Mutating a minibinder against a STAS domain-containing protein

The target is a STAS domain-containing protein from Myxococcota.

Target sequence: MSTKYSVNVDIGKRTVFVRMKGVFNDIDMRKWSEIYRQATSPLAGKKHMIIADMRGMKASHPSVAEIMGAEIGYARRHGVVLCAHISDDTVQRLQAARVCRQNSTGDDVTVDVVSLEEALKVVTEASHLLDDTTPLKSIRMPLAK

Starting binder sequence: SDEEELRRLLAEIGDEEKARELMRQYRKVVEAFEDGIIDEALMQLLIDDVMEAARAAIEARRQ

A model of the two together, with the target as the first chain:
């Protein structure tokens, strides 16, 4: 089965590499959500980075994009301190920005970049966020219950 | 039309590169709708976002 996406985790660098391309339907996005959570479970609750390579990804139906939004919220609650979003489709980028805003934690940790080189530079320049000696202030966010 | 309204906003920005980028974004959104990639409802939401970015750029210039 061909894969529209992959998730690779570098535990030593505390960096998650996400690849997504093409058009996602609800089945694709829900399966990606499961794989993302399984792959990133060793880093959940620890400070980490995401490089989200979405070159070749197209805009999704809004209901499908909402599934991605839930994963953005999950990632923020579980320790993501920076996400470098690589995009080459204007409409996909605009939709992603909207989805980030709708999930209350918005774009305050997401940086839009246009290349892997730029993403690596941003992550490297922010690497101090992973090992800072400042005590974690409570990162508990109110959960909808 | 939305294009005409955007042109009016962009004339106030004073940053020609920013204005060209915002118009490019607008045209890509419309193109995606015409190509059947997105529906009209999503197109309108994304156009609204471009308009807000234009207004924000105008406010940033005034400061």
């Amino acid at each position: 089965m061909s894969t529209k996406y992959s998730v690779n985790v570098d535990i030593g660098k505390r960096t998650v590499f996400v690849r997504m391309k093409g058009v996602f339907n609800d089945i694709d996005m829900r399966k990606w959500s499961e794989i993302y959570r399984q792959a990133t479970s060793p880093l959940a609750g620890k400070k980490h980075m995401i490089i989200a390579d979405m070159r070749g990804m197209k805009a999704s139906h809004p209901s499908v994009a909402e599934i991605m939004g839930a994963e953005i919220g999950y990632a923020r609650r579980h320790g993501v301190v920076l996400c470098a979003h690589i995009s080459d489709d204007t409409v996909q980028r605009l939709q992603a920005a909207r989805v980030c805003r709708q999930n209350s934690t918005g774009d305050d940790v997401t940086v839009d970049v246009v290349s892997l080189e730029e993403a690596l530079k941003v992550v490297t320049e922010a690497s101090h966020l992973l090992d800072d000696t400042t005590p974690l202030k409570s990162i508990r966010m109110p959960l909808a219950k | 039309s939305d294009e005409e309204e955007l042109r009016r906003l962009l004339a106030e920005i004073g940053d020609e590169e920013k204005a060209r980028e915002l118009m490019r974004q607008y045209r890509k959104v419309v193109e995606a709708f015409e190509d059947g990639i997105i529906d009209e409802a999503l197109m309108q939401l994304l156009i609204d976002d471009v308009m807000e970015a234009a207004r924000a750029a105008i406010e940033a210039r005034r400061q």

All structures and outcomes described here are computational predictions for the binding interface, and none has been measured.

Step 1. The mutation I38L, in the loop between the binder's second and third helices, is predicted to impair binding. Ile38 rests against the target's Val91, and leucine does too. The two side chains have the same size and similar hydrophobicity but branch at different carbons, so shape may matter here, although the contacts alone do not explain the loss. The starting design remains the current lead.

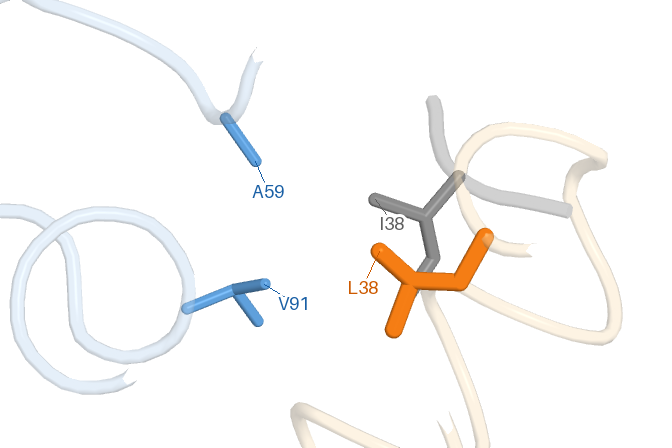
I38L beside the target's Ala59 and Val91, with the old side chain gray, the new one orange and target residues blue. Here and below, any dashes link polar atoms that lie close in one sampled model; a bond that most other predictions lack is treated as absent in the text.

Step 2. Together, V29I and A32D in the binder's second helix leave predicted affinity about the same. Val29 only grazes the target's Val91 and Leu94, whereas the larger isoleucine packs against Leu94. Asp32 keeps alanine's contact with Val91 but brings a negative charge near the target's Asp89. Better packing and charge repulsion may cancel, or both may be unimportant. Neither mutation is kept.

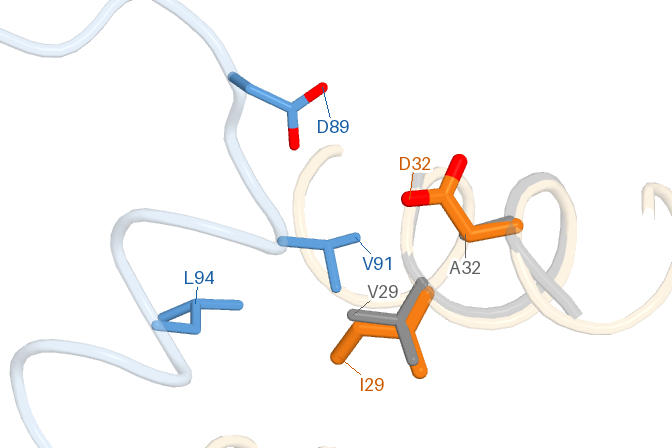
V29I and A32D with the target's Asp89, Val91 and Leu94.

Step 3. With L42A in the binder's third helix, the modelled interaction gets weaker. Leu42 makes only light contact with the target's Ser60 and Gln95, and alanine merely brushes Pro62. Leucine probably fills space between the two proteins that a methyl group cannot, so even a lightly touching residue can be worth keeping. Leu42 stays.

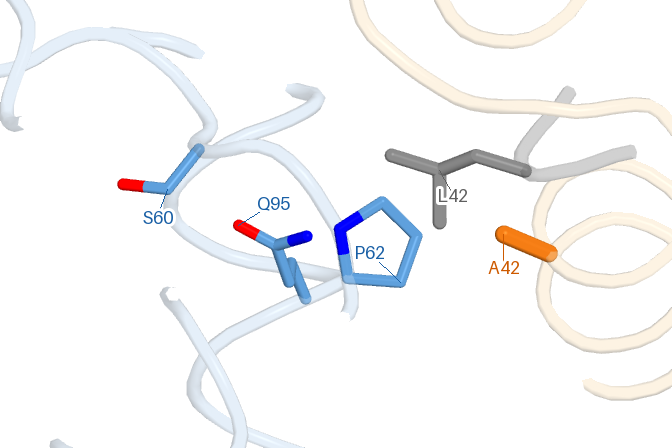
L42A with the target's Ser60, Pro62 and Gln95.

Step 4. A variant carrying Q25E and K28E, both in the second helix, scores below the current lead. Gln25 lies against the target's Thr90 and Leu94; glutamate keeps Thr90 and forms a salt bridge with Arg93, but loses Leu94. Glu28 packs on Thr90 as lysine did and adds a hydrogen bond to it. Elsewhere, the binder's Ile38 comes away from Val91. The new polar contacts may not repay the lost hydrophobic packing, and the pair is dropped.

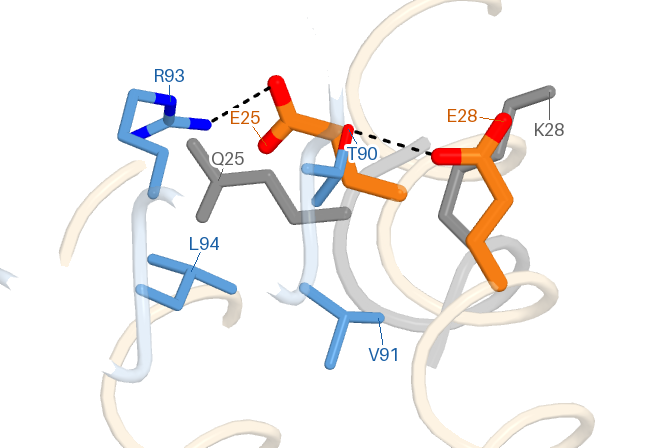
Q25E and K28E with the target's Thr90, Val91, Arg93 and Leu94.

Step 5. D15S, in a binder loop, and M51L, in the third helix, make no appreciable difference to predicted binding. Neither position has a consistent contact with the target before or after mutation, which probably explains the tolerance. The current lead is unchanged.

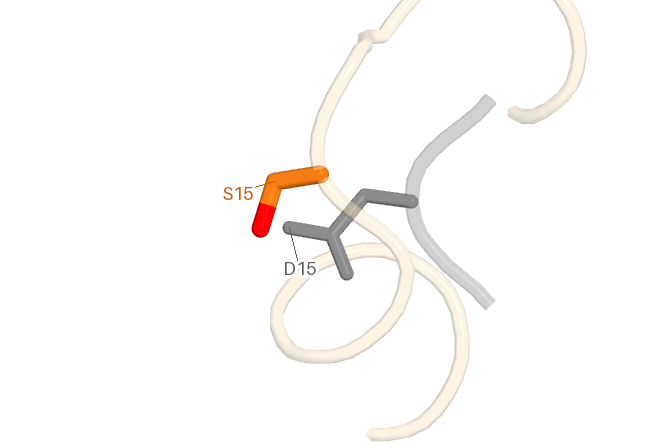
D15S, with no target residue close enough to be drawn.

Step 6. Combining L42M and L46N in the third helix sharply lowers predicted affinity. In the current lead, Leu42 lightly touches the target's Ser60 and Gln95, while Leu46 packs against Leu94. The variant cannot be placed on the target with confidence, so its contacts are unknown. Putting a polar amide against a leucine is a plausible cause, but the flexible methionine could also contribute. Both binder leucines stay.

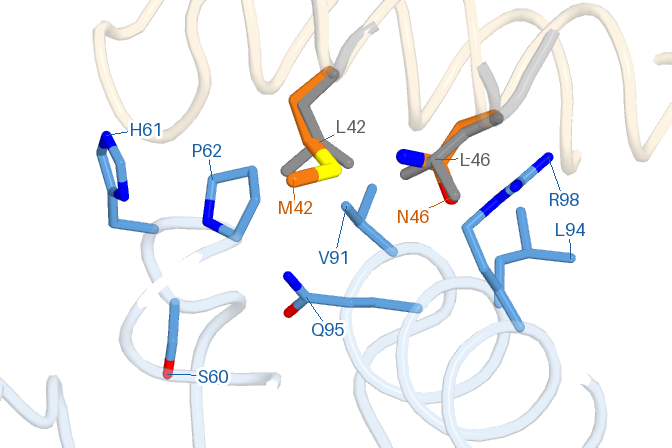
L42M and L46N laid onto the earlier design's pose, with target residues including Pro62, Leu94 and Gln95.

Step 7. K28R in the second helix and I38V in the following loop are together predicted to impair binding. Arginine preserves lysine's positive charge and its contact with the target's Thr90. Valine, one carbon smaller than isoleucine, only skims Ala59 and Val91 where Ile38 packed on Val91. That looser fit is the likelier cause, though the two mutations are not separated. Neither is carried forward.

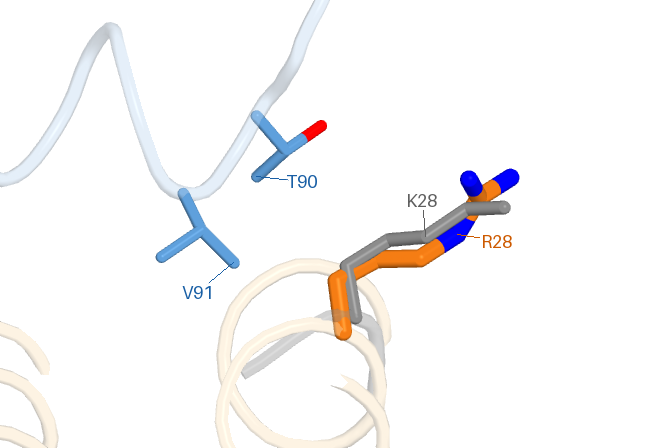
K28R with the target's Thr90 and Val91.

Step 8. The loop mutation I38N scores below the current lead. Asparagine makes no lasting contact with the target, and the binder's Ala32 also loses its hold on Val91. A valine side chain offers an amide no hydrogen-bonding partner. Taken with steps 1 and 7, this suggests that position 38 needs both the hydrophobicity and the particular shape of isoleucine, which is retained.

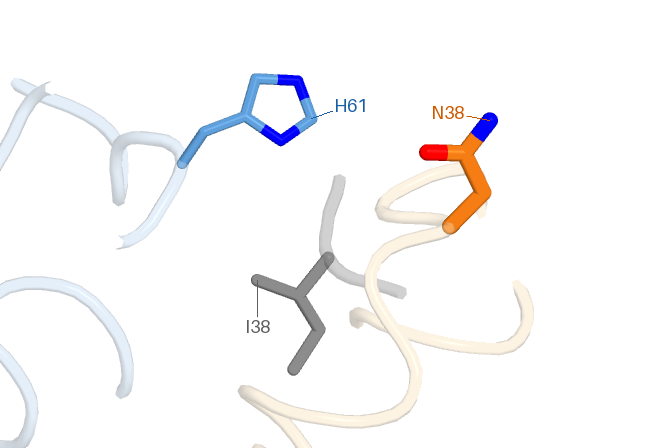
I38N near the target's His61, with the old binder laid onto the new pose.

Step 9. When I38T in the loop is paired with L42R in the third helix, the modelled interaction gets much weaker. No reliable binding arrangement emerges to compare with Ile38's packing on the target's Val91 or Leu42's light contact with Ser60 and Gln95. Threonine branches like isoleucine but is smaller and polar, and arginine brings a long, charged side chain to a place that held leucine. Either could disturb the fit, and both are discarded.

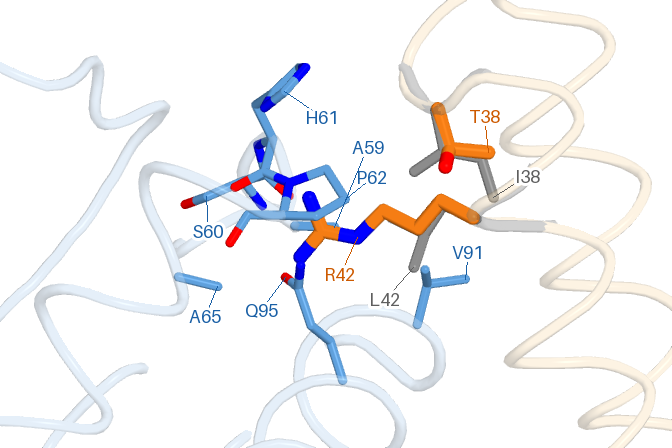
I38T and L42R laid onto the earlier design's pose, with target residues including His61, Pro62, Val91 and Gln95.

Step 10. L45Q, in the third helix, is predicted to improve binding. Leu45 packs against the target's Arg98 and has a backbone hydrogen bond with it. Glutamine keeps the packing, though the hydrogen bond is absent from this model, so the contacts do not account for the gain. A polar side chain may simply be more comfortable beside a charged arginine. This variant becomes the current lead.

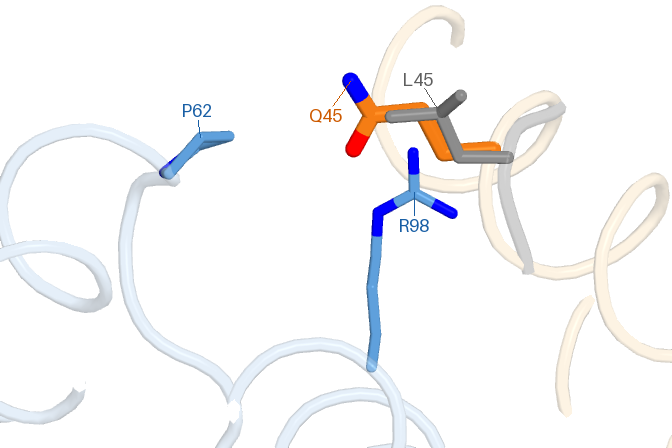
L45Q with the target's Pro62 and Arg98.

Step 11. Predicted affinity is far lower with D49R, also in the third helix. Asp49 forms salt bridges with the target's Arg98 and Arg101, whereas the arginine variant has no trustworthy placement on the target. Reversing the charge presumably turns attraction into repulsion, while adding considerable bulk. The current lead keeps Asp49.

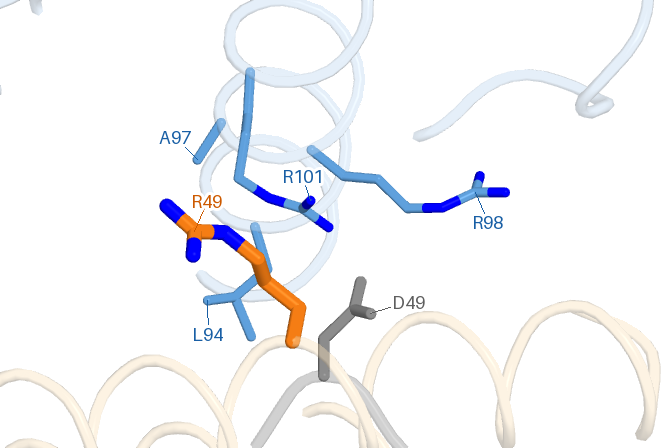
D49R with the target's Leu94, Ala97, Arg98 and Arg101.

Step 12. D49E, at the same position, scores far below the current lead. Glutamate keeps the salt bridge with the target's Arg101 but only packs against Arg98. The binder's Leu46 gains contact with Gln95 and its Val50 with Leu94, yet these do not make up the difference. Negative charge alone is apparently insufficient: the shorter aspartate seems to hold its carboxylate where both arginines can reach it. Asp49 stays.

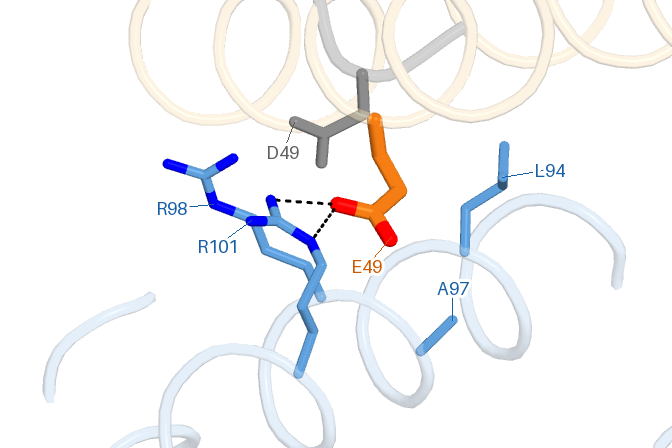
D49E with the target's Leu94, Ala97, Arg98 and Arg101.

Step 13. With Q25E in the second helix and A41Q in the third, the modelled interaction gets stronger. Glu25 forms a salt bridge with the target's Arg93 while keeping glutamine's packing on both Thr90 and Leu94. Gln41 just reaches Pro62, where alanine had no steady contact. Unlike in step 4, the salt bridge comes without lost packing, which may explain the contrast, but the accompanying mutation and the background also differ. Both mutations join the current lead.

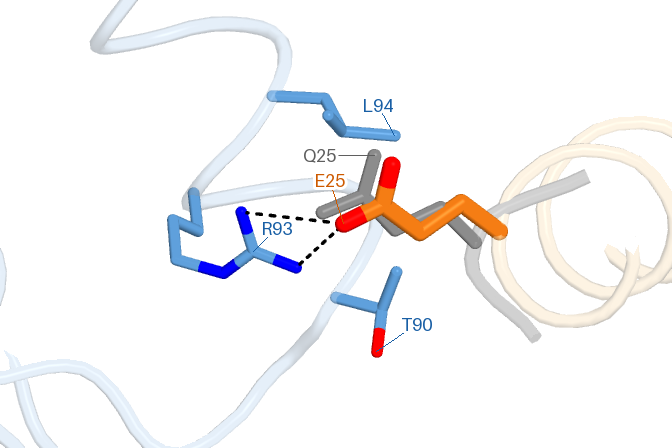
Q25E with the target's Thr90, Arg93 and Leu94.

Step 14. V29I in the second helix and Q45I in the third are predicted to impair binding severely. Ile29 again turns valine's glancing contacts into packing on the target's Leu94. Gln45, which in the current lead does show the backbone hydrogen bond with Arg98, gives way to an isoleucine that only packs there. V29I was tolerated alongside A32D, so suspicion falls on Q45I, without proof. A hydrophobic residue branched close to the backbone may suit this spot poorly. Neither mutation is kept.

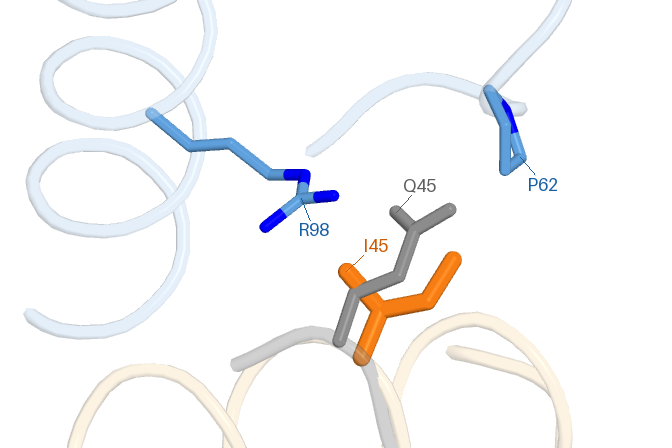
Q45I with the target's Pro62 and Arg98.

Step 15. The pair D39S, in the loop before the third helix, and Q41N, within that helix, gives a much lower predicted affinity. Asp39 lightly touches the target's His61 and Gln41 its Pro62; the shorter replacements lose steady contact with the target. Reach toward this patch may matter, but such faint contacts do not fully explain so large a drop. The current lead stands.

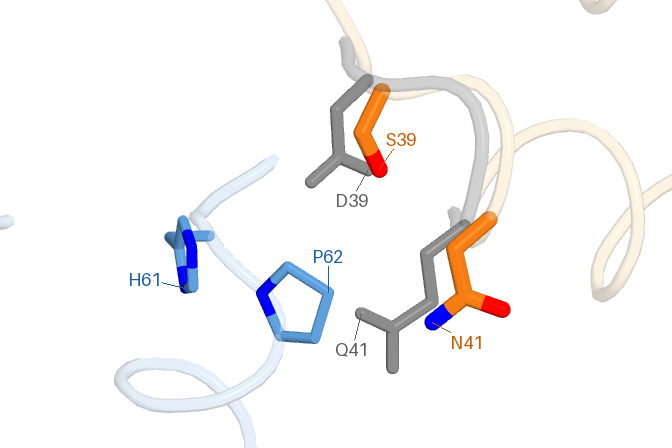
D39S and Q41N with the target's His61 and Pro62.

Step 16. A variant with K28A in the second helix and D39I in the loop scores above the current lead. Alanine still packs on the target's Thr90, suggesting that lysine's length and charge are dispensable. Where Asp39 only brushed His61, isoleucine packs against both His61 and Pro62, and the binder's Gln41 now settles onto Pro62 too. Covering these rings with a nonpolar side chain is a plausible source of the gain, though neither mutation is tested alone. Both are kept.

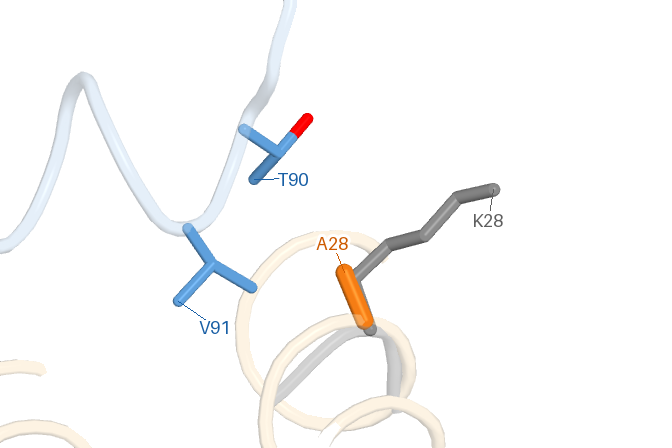
K28A with the target's Thr90 and Val91.

The best design overall is the one from step 16, carrying Q25E, K28A, D39I, A41Q and L45Q. Its predicted binding is far stronger than that of the starting design, and its interface is modelled with confidence.

Final binder sequence: SDEEELRRLLAEIGDEEKARELMREYRAVVEAFEDGIIIEQLMQQLIDDVMEAARAAIEARRQ

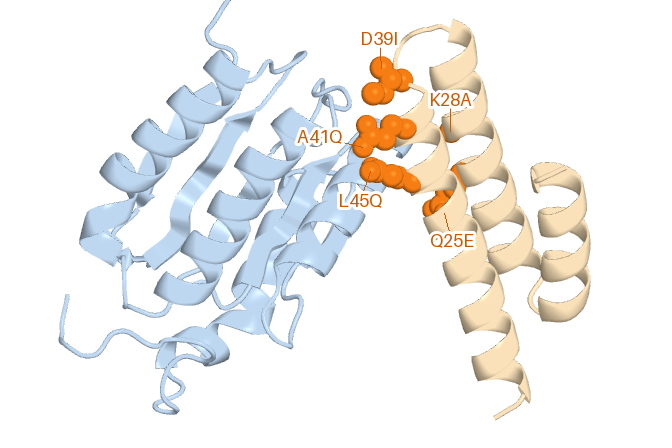
The final complex, with the target pale blue, the binder pale orange and side chains that differ from the start shown as orange spheres.

The predictions favor a binder that meets this target's arginines with well-placed acidic and polar side chains. The clearest preference is for aspartate at binder position 49, bridging the target's Arg98 and Arg101. Glutamine is favored at 45, against Arg98, and glutamate at 25 pairs with Arg93 while lying on Thr90 and Leu94.

They also favor closely fitting nonpolar contacts: the binder's Ile38 on the target's Val91, Leu46 on Leu94, and Leu42 on Pro62 and Gln95. Ile39 and Gln41 extend the interface over His61 and Pro62, and alanine suffices at 28 beside Thr90, although each of these three arrived with another mutation.

The predictions argue against lengthening Asp49 or reversing its charge, replacing Ile38 even with a close relative, and trimming Leu42 to alanine. With less certainty, because the mutations came in pairs, they also disfavor a polar residue at 46, arginine at 42, isoleucine at 45, and short polar side chains at 39 and 41.